Editing a Minibinder Against an Aneurinibacillus Holin

The target is a holin from Aneurinibacillus.

Target sequence: MEIDITAITALGMALTPVVAQYLKVPKKLRSFLAVILITLLNMGNAWLYGDDNLLAASKEGIIAGLMAVGIYSTGKNAIEQTQQRRRKL

Starting minibinder sequence: MSEKELQKAAIKKATKDIIEAFSDIKEFSKYVKDESDALEYLGYLLNFALKIADFVAAAQPDAPEEDIEELKQMLYNVAEYYYLEILEDIANN

All structures and binding outcomes described here come from computation rather than experiment.

The Q60I variant is set against the starting design, the first parent, and its predicted binding is far inferior. In the parent, the binder's loop residue Gln60 rests against target Asn53 and hydrogen-bonds to the backbone of Leu54 and Leu55. An isoleucine side chain cannot form such bonds, which may be why the variant finds no reliable placement on the target.

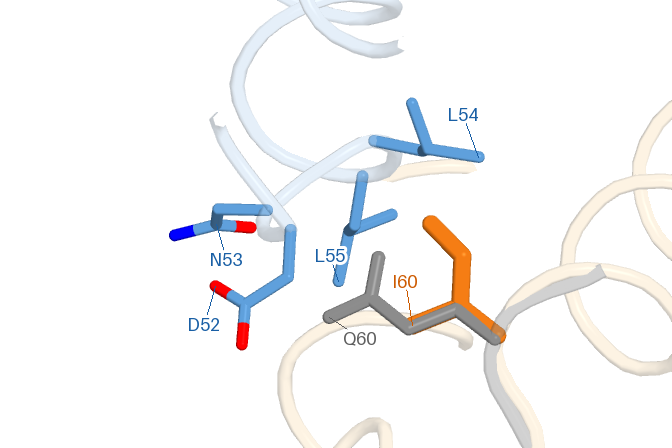
Q60I, laid onto the parent's pose near target Asn53, Leu54 and Leu55, with the old side chain gray, the new one orange and target residues blue. In every panel, a dashed line is a polar contact in that particular model; the text follows the consensus of the predictions, so the two can differ.

The Y81F variant is predicted to be a much weaker binder than the parent. Tyr81, in the binder's third helix, lies against target Ile71. Phenylalanine keeps the ring and drops only the hydroxyl, yet the docking becomes uncertain. No hydrogen bond to the target is seen for that hydroxyl, so the contacts leave the loss unexplained.

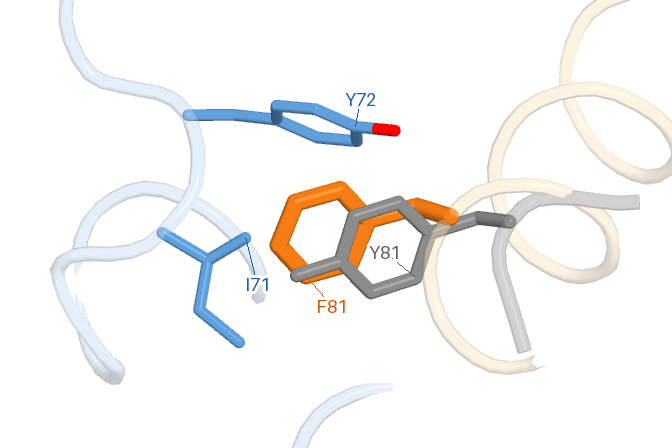
Y81F beside target Ile71 and Tyr72.

K26L+Q60N is expected to weaken the complex greatly. Lys26, in the binder's first helix, hydrogen-bonds to the backbone of target Leu23 and touches Val25 and Pro26. Leucine gives up that bond, while asparagine at binder position 60 keeps the amide but shortens its reach. No dependable pose emerges, and this variant alone cannot apportion the blame.

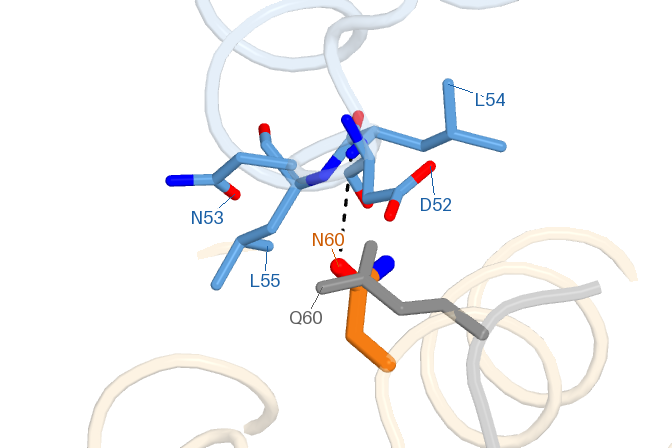
The Q60N edit of the pair, near target Asn53, Leu54 and Leu55.

When K26L alone is compared with the parent, its predicted binding is about the same. Leucine retains only the contact with target Val25, and binder Phe22 and Ile25 lose touch with target Ile36 and Leu29, respectively. The lysine's hydrogen bond thus seems dispensable here, pointing to Q60N as the likelier problem in the pair. The parent keeps Lys26.

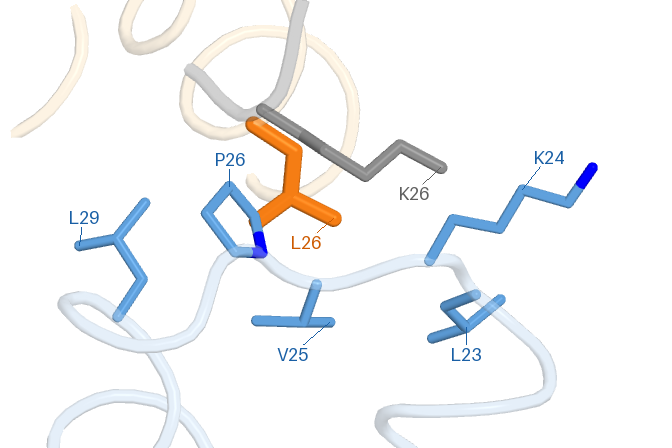
K26L near target Leu23, Val25 and Pro26.

The Q60W variant is a far weaker binder in the prediction. Tryptophan can donate a hydrogen bond, but its rigid rings are probably a poor substitute for a slender amide reaching toward the backbone of target Leu54 and Leu55. The binder has no well-defined position.

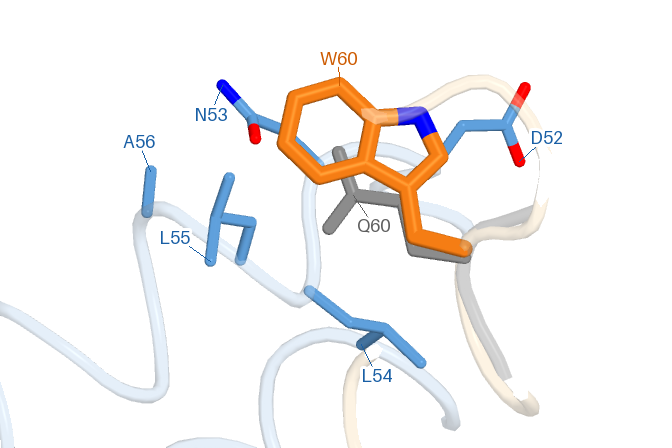
Q60W beside target residues Asp52 through Ala56.

Q60E is expected to weaken the complex, though less severely. Glutamate matches glutamine's shape, but it lacks the amide hydrogen-bond donor and brings a negative charge near target Asp52. Either could explain the uncertain docking. Taken together, the edits at this position suggest that both glutamine's length and its neutral amide matter.

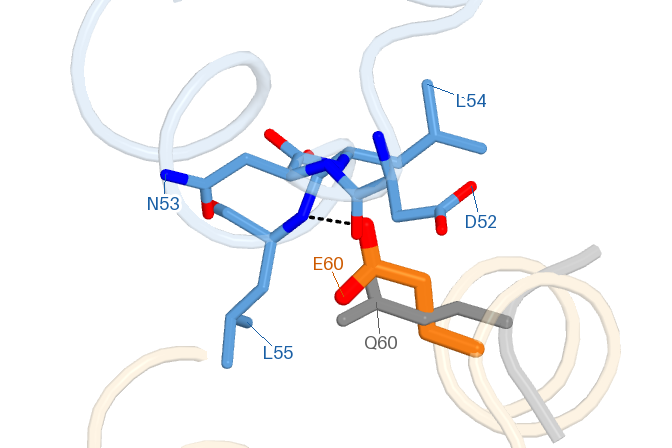
Q60E near target Asp52, Asn53, Leu54 and Leu55.

Set against the parent, F55Y shows far inferior predicted binding. Phe55, in the binder's second helix, leans on target Met43. The added hydroxyl may be costly to bury beside this nonpolar side chain, although the variant yields no trustworthy pose in which to check.

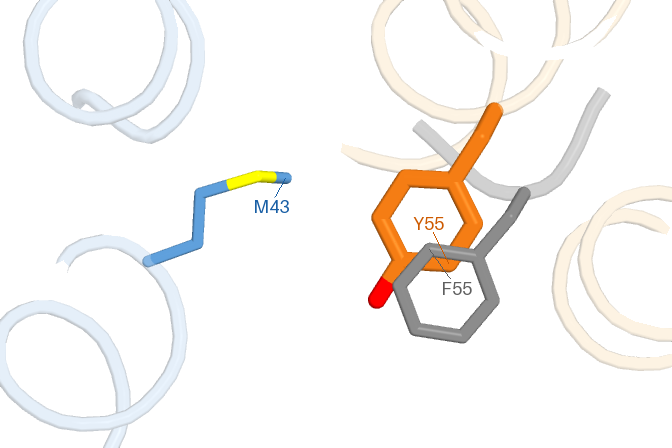
F55Y beside target Met43.

The V78W variant is modelled as a much weaker binder. Val78, in the binder's third helix, fits against target Phe32 and Leu66. Tryptophan is also hydrophobic but far larger, and the lack of a settled pose suggests that it holds the helices apart.

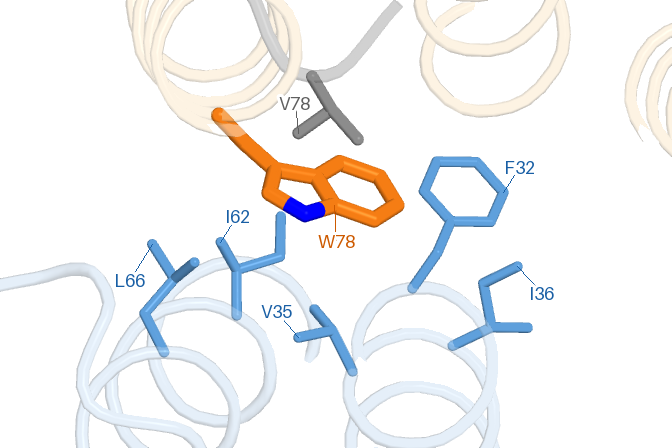
V78W among target Phe32, Val35, Ile36, Ile62 and Leu66.

M74F is expected to weaken the complex sharply. One helical turn earlier, binder Met74 lies across target Lys59, Ile62 and Ile63. A flexible methionine can bend to fit several neighbors in a way that a flat ring probably cannot, and the variant cannot be placed with confidence.

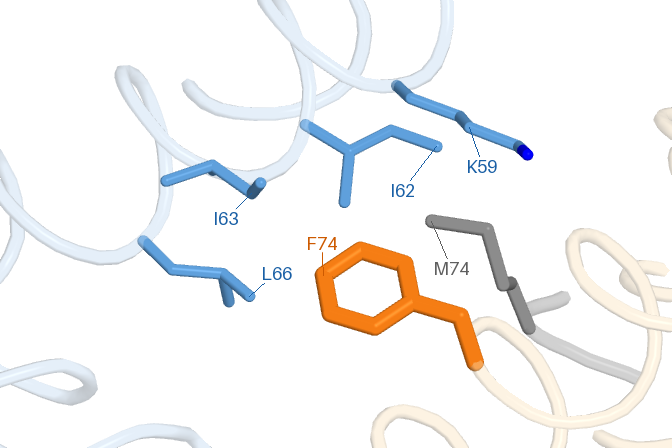
M74F near target Lys59, Ile62, Ile63 and Leu66.

The Y81I variant is compared with the parent, and its computed binding is far inferior. Isoleucine might seem a natural partner for target Ile71, but no convincing complex forms. Since phenylalanine also fares badly, a hydrophobic side chain appears insufficient at binder position 81.

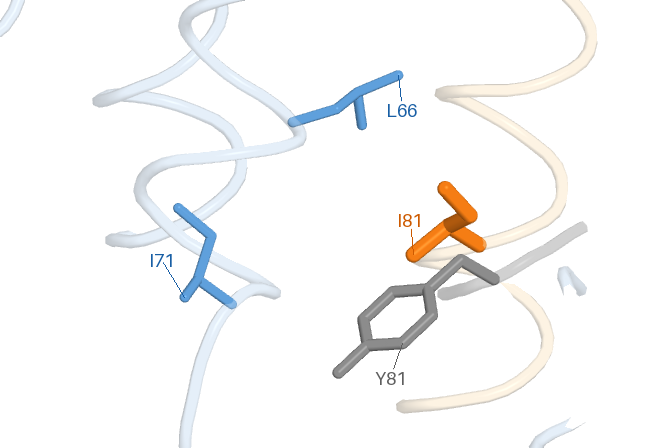
Y81I near target Leu66 and Ile71.

The Y82G variant is predicted to be a roughly equivalent binder. Tyr82, in the binder's third helix, hydrogen-bonds to target Ser31 and the backbone of Phe32, and presses against Phe32 and Ile71. Glycine only grazes Phe32. Binder Tyr41 and Leu45 gain contacts with target Leu29 and Phe32, respectively, while the first helix loses some, so repacking may offset the missing side chain. The parent is unchanged.

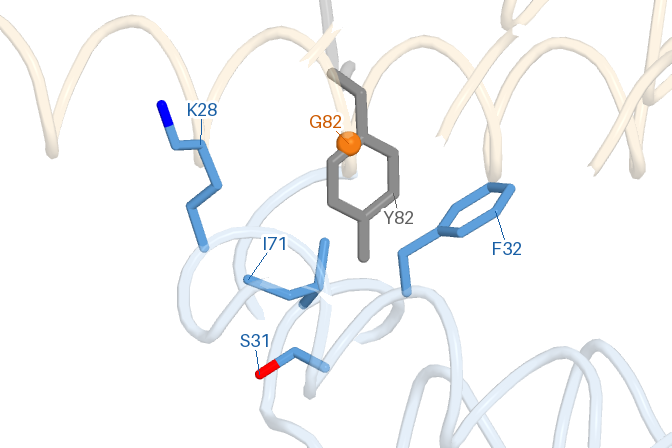
Y82G near target Lys28, Ser31, Phe32 and Ile71.

Y82L is expected to strengthen the complex greatly. Leucine forgoes the tyrosine's hydrogen bonds and sits against target Leu29 and Phe32, both suitably nonpolar. The pose also shifts: binder Phe22 leaves target Val25, Phe32 and Ile36 for Leu23, binder Ile25 also meets Leu23, and binder Lys26 reaches target Tyr22. The gain may owe as much to this new seating as to the leucine's own contacts. This variant becomes the parent.

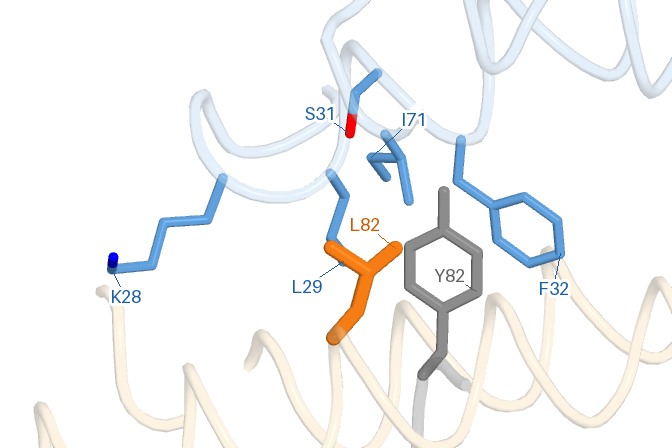
Y82L near target Leu29, Ser31, Phe32 and Ile71.

Against this new parent, L82Y+I86L shows superior predicted binding. The restored binder Tyr82 regains its hydrogen bonds to target Ser31 and the Phe32 backbone, and touches Leu29, Phe32 and Ile71. A turn further along, binder Ile86 only brushed target Lys28 and Leu29, whereas Leu86 rests on Lys28, whose long aliphatic stem can suit a leucine.

The step from the parent cannot be credited to either edit alone. However, the variant differs from the starting design only by I86L, which implies that Leu86 helps when Tyr82 is present. Both edits are carried forward.

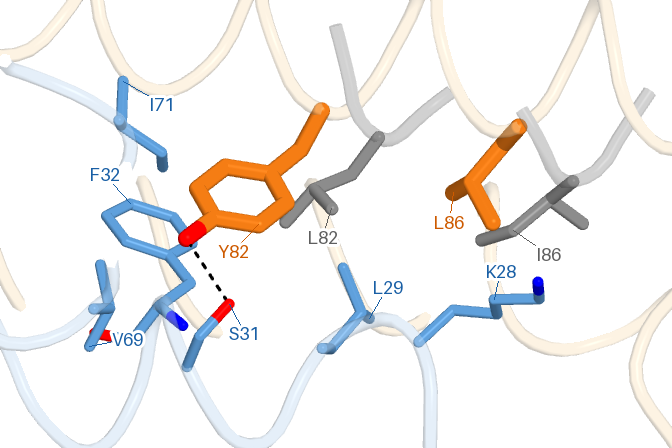
L82Y+I86L near target Lys28, Leu29, Ser31, Phe32 and Ile71.

The I25L variant is predicted to bind far more weakly than this parent. Ile25, in the binder's first helix, contacts target Leu23, but leucine lies on Leu29 and Phe32 in a shifted pose. Binder Phe22 loses target Tyr22 and Leu23, and binder Lys26 loses Tyr22. Several of the new contacts are those of the starting design, so the altered branching seems to undo the more favorable seating. Ile25 stays.

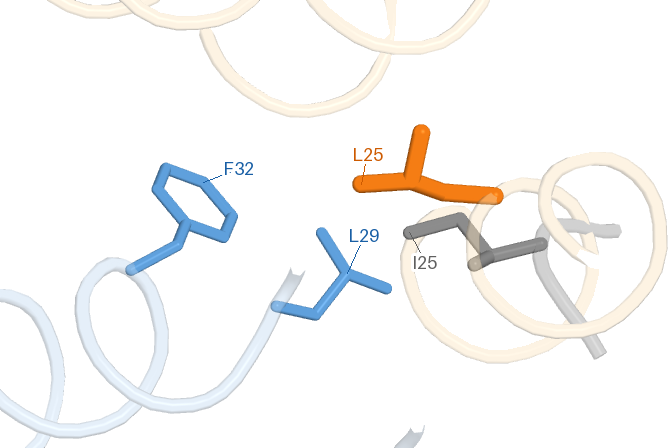
I25L near target Leu29 and Phe32, with the parent binder laid onto the new pose.

A59K is expected to leave the strength of the complex essentially unchanged. Ala59, in the binder's second helix, touches target Trp47, and the longer lysine reaches Leu54 as well. Neighboring binder Gln60 trades a hydrogen bond to the backbone of target Asp52 for one to Asn53. The site appears to have room for lysine without rewarding it, and the edit is not kept.

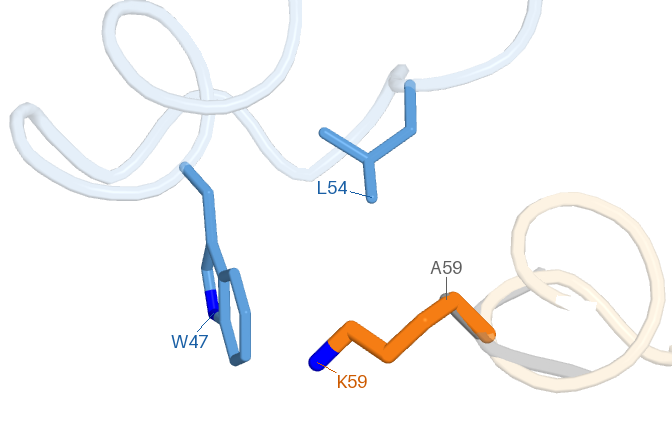
A59K beside target Trp47 and Leu54.

The F28L variant is set against the parent, and its predicted binding is superior. Neither side chain at this position in the binder's first helix makes a lasting contact with the target, so the effect is presumably indirect, perhaps through the packing of the binder's own helices. Binder Ile11, Phe22 and Phe55 gain contacts with target Trp47, Val19 and Met43, respectively, while binder Ile52 and Val56 lose Met43. The edit is kept.

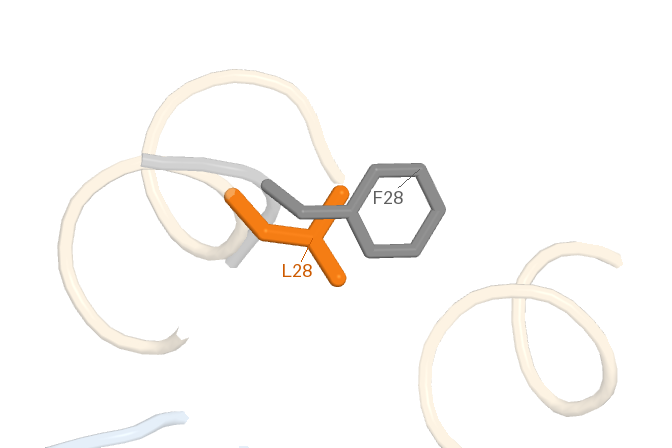
F28L, with no target residue close enough to be drawn.

This last variant is the best design overall. It carries F28L+I86L relative to the starting design, is predicted to bind far better, and has a confidently modelled interface.

Final sequence: MSEKELQKAAIKKATKDIIEAFSDIKELSKYVKDESDALEYLGYLLNFALKIADFVAAAQPDAPEEDIEELKQMLYNVAEYYYLELLEDIANN

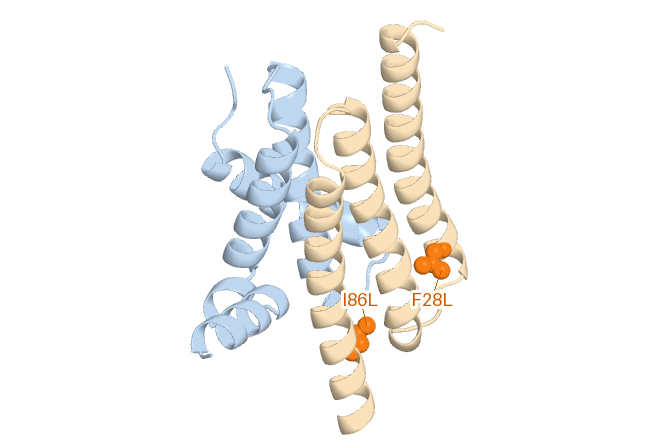
The final complex, with the target pale blue, the binder pale orange and the side chains that differ from the start shown as orange spheres.

For this target, the predictions favor a broad, closely fitted hydrophobic face with polar anchors at its edges. On the binder, that means flexible Met74 against target Lys59 and Ile62, compact Val78 against Phe32 and Leu66, and nonpolar Phe55 against Met43 and Trp47. They also favor Tyr81 beside target Ile71, Leu86 on Lys28, and a first helix seated with Phe22 and Ile25 on target Leu23. Behind the interface, leucine is preferred to phenylalanine at binder position 28.

The clearest polar preference is binder Gln60, whose amide meets the backbone of target Asp52, Leu54 and Leu55. Binder Glu70 and Asp89 form salt bridges with target Lys59 and Lys28, though neither is tested by an edit. Binder position 82 accommodates either a hydrogen-bonding tyrosine or a nonpolar leucine, and positions 26 and 59 tolerate the changes tried.

The predictions disfavor replacing Gln60 or Tyr81, placing large rings at binder positions 74 and 78, adding a hydroxyl at 55, and exchanging Ile25 for leucine. Even a conservative edit can change how the whole binder sits, so each is best judged across the entire interface.